# Antibody Fv substitutions against a DUF3263 protein

The starting design was an antibody Fv modelled against a largely helical surface of a DUF3263 domain-containing protein from Actinomycetota. All structures and outcomes here were computed, not measured in an assay.

Target: MAPNGVVDDGFLRRYRELLDAEDAAFDELEHAVEDGDREHYELDFSTWKQTVVRRLAFLERQGLSPVSTSA

Starting design: VH: EVQLVESGGGLVQPGGSLRLSCAASGFTSTYDENNWVRQAPGKGLEWVGQILDRDVHYTTHYAESVKGRFTISRDDSKNSLYLQMNSLKTEDTAVYYCARLVFTEDYTELYWGQGTTVTVSS VL: DIVMTQTPLSLSVTPGQPASISCKSSQSMEEDDLGPNLNWVLQKPGQSPQRLIYEVSNRDSGVPDRFSGSGSGTDFTLKISRVEAEDVGVYYCMQFFFTITFGQGTKLEIK

Predicted starting complex, target first:
């Protein structure tokens, strides 16, 4: 079945959670940069990258991906 | 059902070259990181290198022990991952696994192939 | 680079008895929104590795509940409440934030 692509209450709740996690991870990355904390920077950067990827993967699963993704 | 299948292992002399392949099937997500992991006889698992997805320009990283000798590539149109091994040494003798990390909104999935054996000896 | 250190490196256990494996990371795994990226992998004899535990304490699909994980910061533990014959193999702790890093492995044998 083709993906629904409909933005409903369930989608909005989950997407907001993903956006909030990404924002929080970015805030931690900014903090590590400001403090010059090289060890926390690498962990915080990897974490932020993963939150971005998780949000994009959600959109792909919902059929809202900006690029063609499956065979 | 998802599947990873390595191939291309064999016997090679020191200084030689070999190319390993990992064919993937059943995967529907493009958000992944592809890795090679090896295991020398009687030893533990050792990460060899990785290639990231298209969104980060297929960036590669390598373990120091293989840097400059091994090259990882991928061909998304064939769902395949490759490991080009040059200037092989006896210490490169191992079973080589492909390992795929697939990102979802809730967690990261981890898949392994069955492994292919590389023997480097005179 | 993150270093993962396991203890013990070898265990010999009577069936039905508990087993415990420790993993210590060279840097903290606590500061992220995704939870700690600490995994446990089992490689049974002659088989490919398979994941047992992800994010410290979550069992992967099909993993018996006699396996449990715990820990925080830099110190993590895998416990098997009652060891069975099919639990034989090598257990690795593993992280994949920066690349993949494994502990040295802990070989579990039946006594």
């Amino acid at each position: 079945m083709a993906p629904n692509g409909v933005v409903d209450d369930g989608f909005l709740r989950r997407y907001r959670e993903l956006l909030d996690a990404e924002d929080a991870a970015f805030d931690e990355l900014e903090h590590a940069v400001e403090d010059g904390d090289r060890e926390h920077y690498e962990l915080d950067f990897s974490t932020w990258k993963q939150t971005v990827v998780r949000r994009l993967a959600f959109l792909e699963r919902q059929g809202l991906s900006p690029v063609s993704t499956s065979a | 059902e998802v599947q990873l299948v390595e191939s291309g292992g064999g016997l090679v002399q020191p200084g030689g070259s070999l190319r390993l392949s990992c064919a993937a099937s059943g995967f529907t997500s493009t958000y992944d990181e592809n890795n090679w992991v090896r295991q020398a006889p009687g030893k533990g698992l050792e990460w060899v290198g990785q290639i990231l997805d298209r969104d980060v320009h297929y960036t590669t990283h390598y373990a120091e022990s293989v840097k400059g000798r091994f090259t990882i590539s991928r061909d998304d149109s064939k769902n395949s991952l490759y490991l080009q091994m040059n200037s092989l040494k006896t210490e490169d003798t191992a079973v080589y696994y492909c390992a795929r990390l697939v990102f979802t909104e809730d967690y990261t999935e981890l898949y392994w192939g069955q492994g292919t054996t590389v023997t480097v000896s005179s | 680079d993150i270093v993962m250190t396991q203890t013990p490196l070898s265990l010999s256990v009577t069936p039905g008895q508990p087993a415990s494996i420790s993993c210590k990371s060279s840097q903290s795994m606590e500061e992220d929104d995704l939870g700690p990226n600490l995994n446990w992998v089992l490689q049974k004899p002659g088989q490919s590795p398979q994941r047992l535990i992800y994010e410290v304490s979550n069992r992967d699909s099909g993993v018996p509940d006699r396996f449990s994980g715990s820990g925080s910061g830099t110190d993590f533990t895998l416990k098997i409440s009652r060891v069975e014959a099919e639990d034989v193999g090598v257990y690795y702790c593993m992280q994949f934030f920066f690349t993949i890093t494994f502990g040295q492995g802990t070989k579990l044998e039946i006594k």

Binder residues are marked HC (heavy chain) or LC (light chain), and unmarked residues belong to the target. Numbering is sequential along each chain.

In CDR-H1, HC S29 and HC T30 hydrogen-bonded to the target's E60, HC Y31 lay against V53, L56, A57 and E60, and HC E33 formed a salt bridge with K49. In CDR-H3, HC F103 covered Q50 and V53, while HC E105 and HC D106 paired with R61 and R14, respectively. LC L34 rested on T47, T51 and R54, LC E55 paired with R54, and LC F97 met L43.

## Round 1: LC E31Q + LC F97L + LC F98L

Predicted affinity with these substitutions improved over the starting design. In CDR-L3, LC L97 kept the contact with L43 and added a backbone hydrogen bond to S46. LC L98 settled against E42 and L43, where phenylalanine had only grazed the target, and LC Q31 stayed peripheral. The smaller leucines may have let the loop sit closer, though no substitution was tested alone. All three were carried forward.

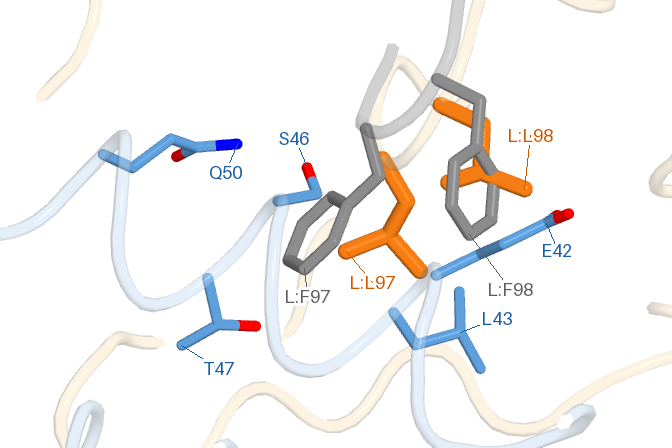
LC F97L + LC F98L near target E42, L43 and S46, with old side chains gray, new ones orange and target residues blue. The close-ups each come from a single predicted structure, whose polar contacts are dashed; some don't hold up in repeat predictions, and the text doesn't count them.

## Round 2: HC T28R + HC E105M + LC F96M

According to the prediction, this set made the binder far worse at holding the target, and it was dropped. The variant could not be placed reliably, so its contacts were unknown. HC T28 and LC F96 had been marginal, whereas HC E105 had engaged R14, L18, F58 and R61. Removing its charge beside the arginines was one plausible cause.

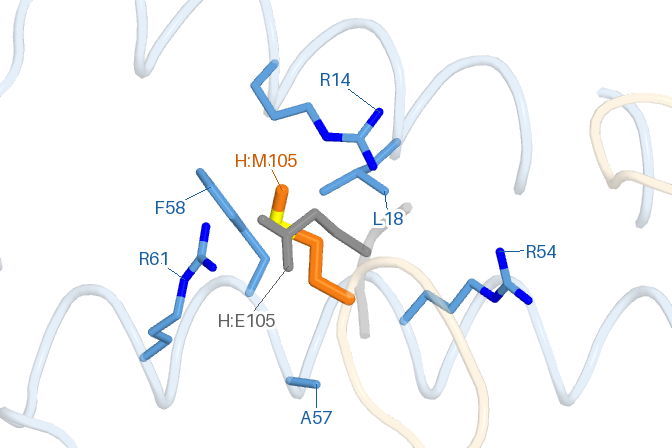
HC E105M with target R14, L18, F58 and R61.

## Round 3: HC D32Y + HC V56F

Grafting HC D32Y + HC V56F onto the best design so far improved its predicted grip. HC V56 had made no lasting contact, but phenylalanine reached from CDR-H2 to F45, W48, K49, V52 and V53. Covering this mostly hydrophobic patch with a ring probably outweighed the contacts lost between HC Y31 and V53 and between LC L98 and E42. Neither residue at HC 32 engaged the target steadily, although an indirect contribution remained possible. Both substitutions were kept.

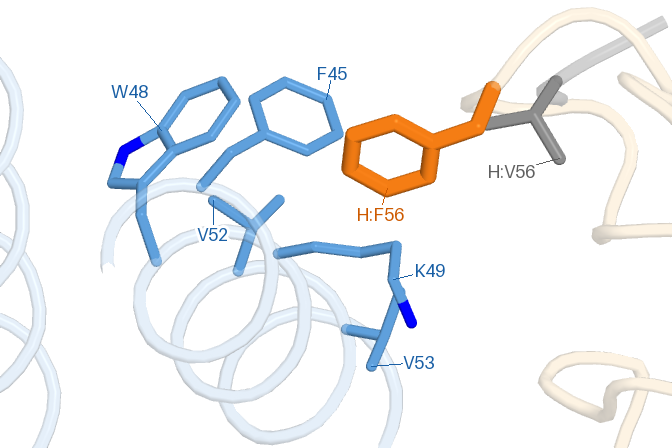
HC V56F with target F45, W48, K49, V52 and V53.

## Round 4: LC L34I + LC N37Q + LC F96N

With these light-chain substitutions, computed binding improved. LC I34 retained leucine's contacts with Q50, T51 and R54, adding T47 and a backbone hydrogen bond to R54. LC N96 made a backbone hydrogen bond to Q50, which phenylalanine had merely brushed, while LC Q37 remained at the margin.

Elsewhere, HC F103 gained packing against Q50, LC L98 regained E42, and LC D32 no longer sat near the like-charged E28, although HC D106 lost its backbone bond to R54. A closer fit around Q50 may have explained the gain. All three were carried forward.

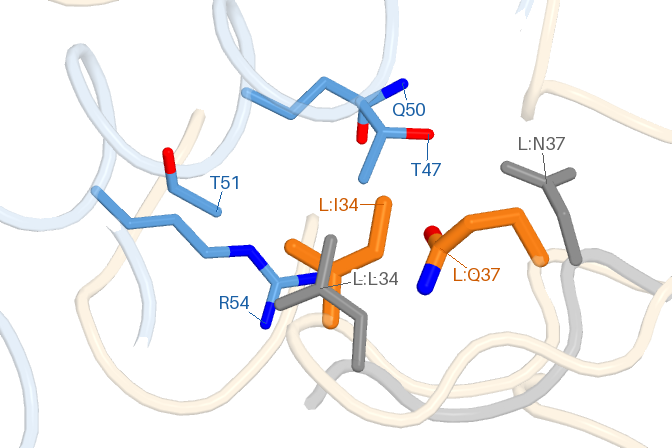
LC L34I + LC N37Q with target T47, Q50, T51 and R54.

## Round 5: HC S29Y + HC D53P + LC G35P

This variant was predicted to bind less tightly than the best design so far and was set aside. HC Y29 traded serine's hydrogen bond to E60 for packing against E60 and R61. Neither proline made substantial contact, but LC I34 lost its hold on T51 and R54. Replacing the neighbouring flexible glycine with proline may have distorted CDR-L1.

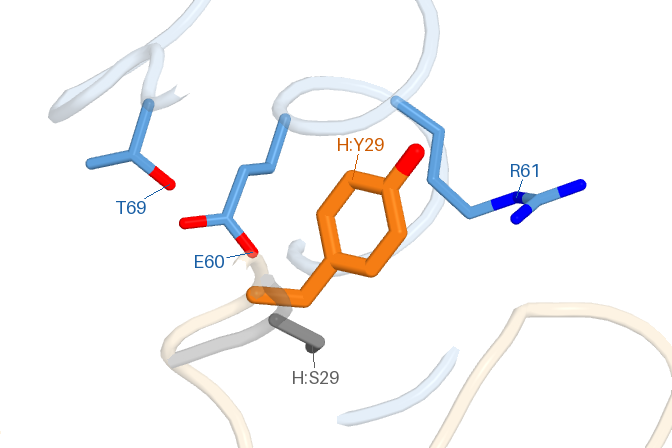
HC S29Y with target E60, R61 and T69.

## Round 6: HC T30H + HC R54N

Taking on HC T30H + HC R54N brought no appreciable change in expected binding. Histidine reproduced threonine's hydrogen bonding to E60, and HC 54 had no stable contact before or after. LC L98 picked up L43, while LC I34 lost its backbone bond to R54. The pair was not kept.

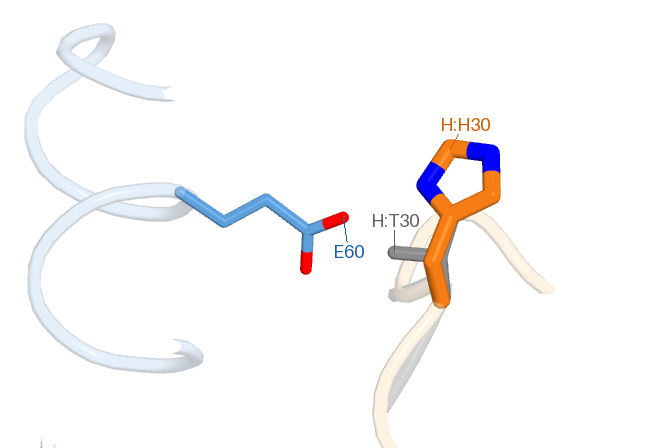
HC T30H with target E60.

## Round 7: HC F103Y + HC E105D + LC D33G

Predicted affinity for this set showed no real departure from the best design so far. HC Y103 covered Q50 and V53 as phenylalanine had. HC D105 preserved glutamate's contacts and added a salt bridge to R14, while LC G33 gave up aspartate's packing against A21. Conserving the ring and the acid apparently preserved the role of CDR-H3. None was adopted.

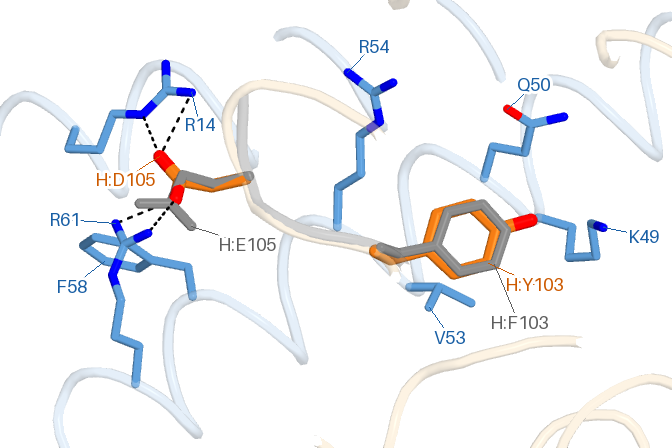
HC E105D + HC F103Y with target R14, Q50, V53 and R61.

## Round 8: HC S29T + LC D33G + LC I34L

In the prediction, these substitutions made the binder about equally good at holding the target. HC T29 lost the hydrogen bond to E60, LC G33 only skimmed A21, and LC L34 kept its packing without the backbone bond to R54. New contacts may have compensated: HC D106 bonded to R54, LC Q31 met L43, and LC D32 met A24. The set was not retained.

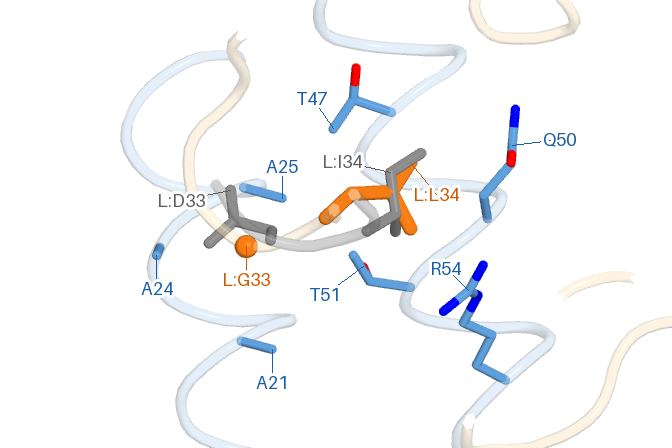
LC I34L + LC D33G with target A21, T47, T51 and R54.

## Round 9: HC Y31L + HC E105Y

Adding HC Y31L + HC E105Y to the best design so far loosened its modelled grip. HC L31 still lay against L56, A57 and E60. HC Y105 touched R14 and F58 but lost the R61 salt bridge, the backbone bond to R14 and the L18 contact. Its neighbour HC D106 also lost its salt bridge to R14, suggesting that a neutral ring suited this basic site poorly. The pair was dropped.

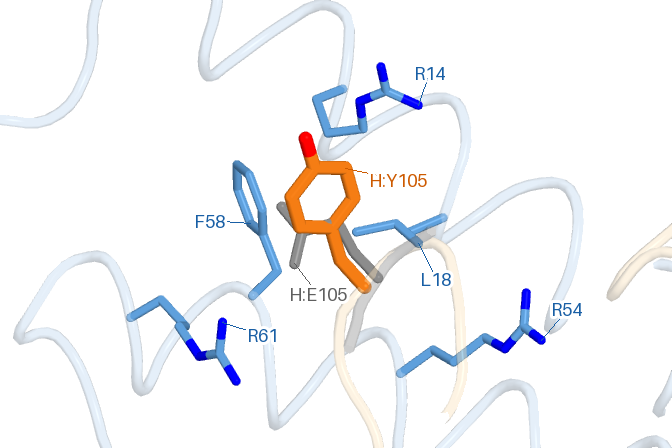
HC E105Y with target R14, L18, F58 and R61.

## Round 10: HC F103R + HC D106S + HC Y107F

With these CDR-H3 substitutions, predicted binding suffered badly. HC R103 kept the contacts with Q50 and V53 and added a hydrogen bond to Q50, while HC F107 stayed marginal. HC S106 could not maintain the R14 salt bridge, and packing against W48, T47 and A21 lapsed elsewhere. Removing an acid while adding a base probably disfavored a loop facing target arginines. All three were discarded.

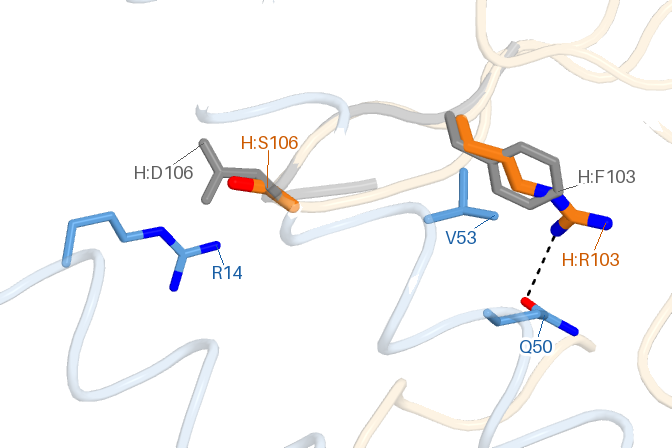
HC F103R + HC D106S with target R14, Q50 and V53.

## Round 11: HC Y31R + HC F56W + HC F103L

The complex with this variant was predicted to be less tight than with the best design so far. HC R31 gained a salt bridge to E60 but stopped packing against A57 and E60. HC W56 covered most of the hydrophobic patch yet missed F45, and HC L103 kept Q50 and V53 while adding R54. The lost packing may have outweighed these gains. None was kept.

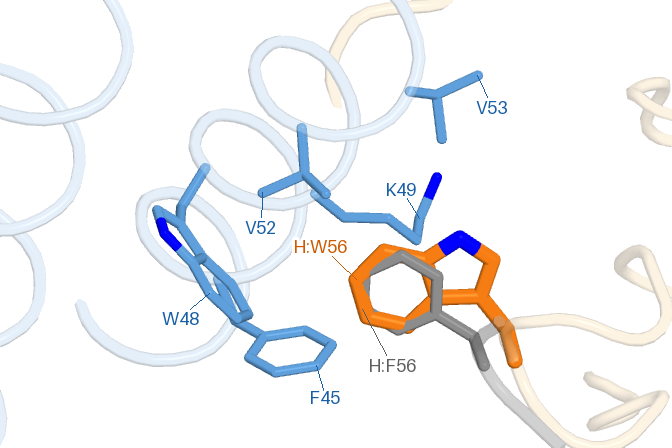
HC F56W with target F45, W48, K49, V52 and V53.

## Round 12: HC D53P + LC D33G + LC I34L

Introducing this set resulted in essentially no change in computed binding. HC P53 gave up only a glancing contact with V53. As in round 8, LC G33 eased off A21 and LC L34 kept its packing without the backbone bond to R54, which suggested that this bond was dispensable. The set was not carried forward.

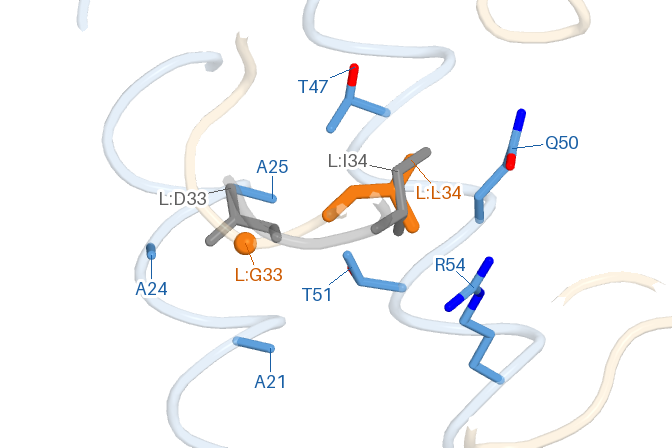
LC I34L + LC D33G with target A21, A24, Q50 and R54.

## Round 13: HC Y31D + LC N96F + LC L97N

Predicted affinity with these substitutions declined steeply from the best design so far, and they were dropped. No dependable binding arrangement emerged, leaving only the old contacts as clues. HC D31 would have put an acid near E60 in place of a packed ring. The light-chain changes might have disturbed the backbone bonds to Q50 and S46 and the hydrophobic contact with L43.

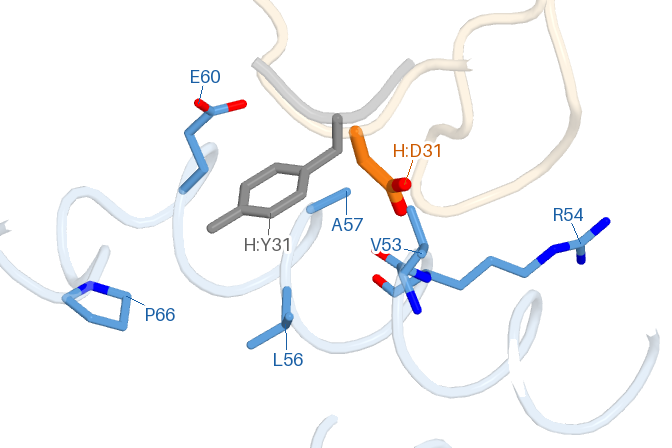
HC Y31D laid onto the earlier design's pose, with target L56, A57 and E60.

## Round 14: HC Y107Q + LC L98W

By the prediction, HC Y107Q + LC L98W left the binder no clearly better or worse at holding the target. HC Q107 grazed R54 as tyrosine had. LC W98 kept the packing against E42, added a hydrogen bond to it and reached S46. The contacts did not explain why these additions brought no benefit. Neither substitution was adopted.

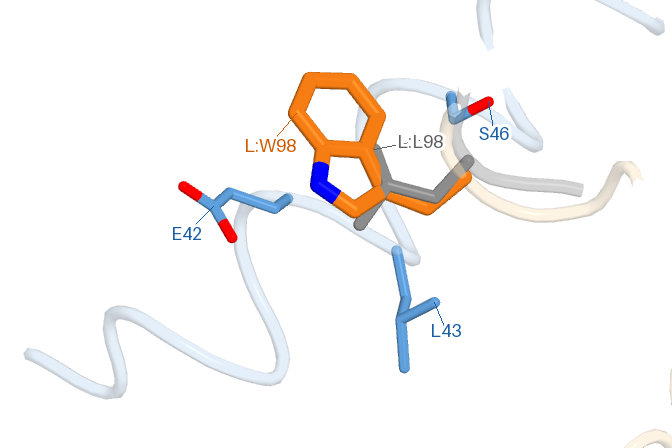
LC L98W with target E42, L43 and S46.

## Round 15: HC F56M + HC E105D + LC Q37P

Grafting this set onto the best design so far weakened its predicted grip. HC M56 retained only K49 from the patch that phenylalanine had covered, and LC P37 lost glutamine's faint contacts. HC D105 stayed engaged, as in round 7, but the salt bridges from HC E33 to K49 and from HC D106 to R14 disappeared. Those losses and the uncovered patch were the likely costs. The set was discarded.

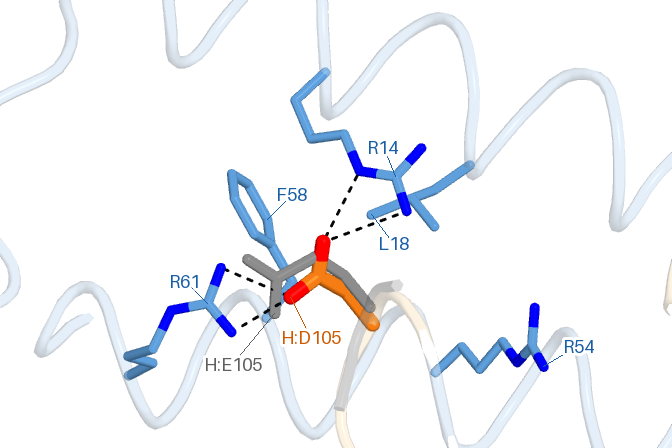
HC E105D with target R14, L18, F58 and R61.

## Round 16: HC D53P + LC D33A

With HC D53P + LC D33A, modelled binding was largely unaffected. Proline brushed V53 and alanine rested on A21, just as the aspartates had, so neither charge appeared necessary. The pair was not retained.

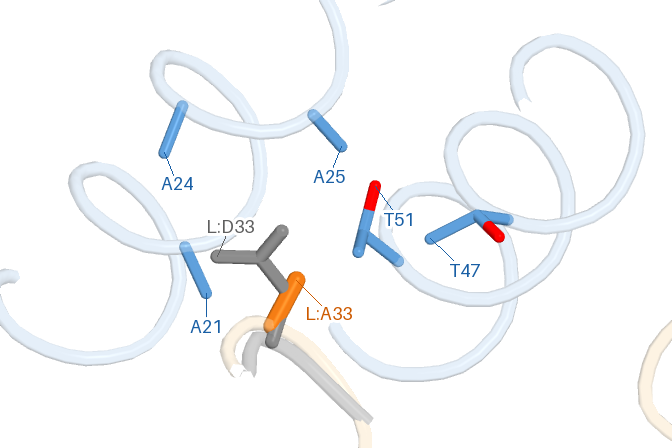
LC D33A with target A21, A24 and A25.

## Round 17: HC F56Y + HC T108K + LC Q37D

This variant was predicted to bind far less tightly than the best design so far and was dropped. HC Y56 kept only K49, perhaps because its hydroxyl was hard to bury in the hydrophobic patch. HC K108 remained peripheral, and LC D37 had no lasting contact. LC I34 also lost T51 and its backbone bond to R54, and LC N96 lost its bond to Q50, so the disruption spanned both chains.

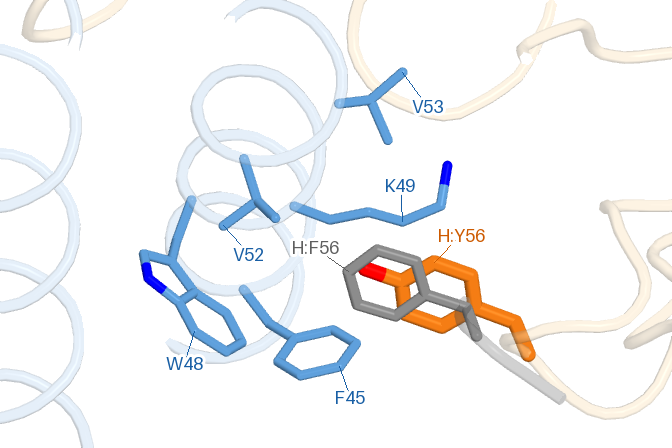
HC F56Y with target F45, W48, K49, V52 and V53.

## The final design

The best design overall came from round 4 and was predicted to bind far better than the start. It carried HC D32Y + HC V56F and LC E31Q + LC L34I + LC N37Q + LC F96N + LC F97L + LC F98L, and its interface was modelled with confidence.

Final design: VH: EVQLVESGGGLVQPGGSLRLSCAASGFTSTYYENNWVRQAPGKGLEWVGQILDRDFHYTTHYAESVKGRFTISRDDSKNSLYLQMNSLKTEDTAVYYCARLVFTEDYTELYWGQGTTVTVSS VL: DIVMTQTPLSLSVTPGQPASISCKSSQSMEQDDIGPQLNWVLQKPGQSPQRLIYEVSNRDSGVPDRFSGSGSGTDFTLKISRVEAEDVGVYYCMQNLLTITFGQGTKLEIK

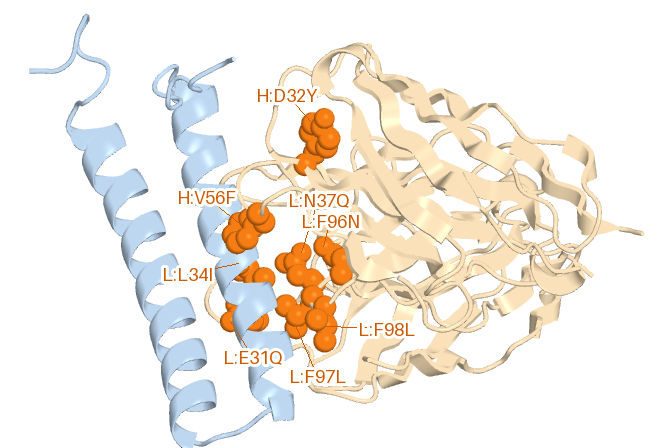
The whole final complex, with the target pale blue, the binder pale orange and side chains that differ from the start as orange spheres.

## What the target wanted from a binder

Because substitutions came in groups, these preferences were inferences. The predictions favored phenylalanine at HC 56, over the patch formed by F45, W48, K49, V52 and V53. They also favored acids facing R14 and R61: glutamate or aspartate at HC 105, and aspartate at HC 106. Phenylalanine or tyrosine suited HC 103, while CDR-H1 contributed tyrosine at HC 31, a hydrogen-bonding residue at HC 30 and an acid at HC 33.

On the light chain, the predictions favored isoleucine or leucine at LC 34, along with asparagine at LC 96 and leucine at LC 97, which made backbone bonds to Q50 and S46. LC 33, LC 98 and HC 53 tolerated change.

The changes to avoid, on these predictions, were removing the CDR-H3 acids or adding positive charge to that loop, putting a charged residue at HC 31, and placing proline at LC 35 or LC 37. Every variant that replaced HC F56 also fared worse, even with tyrosine or tryptophan.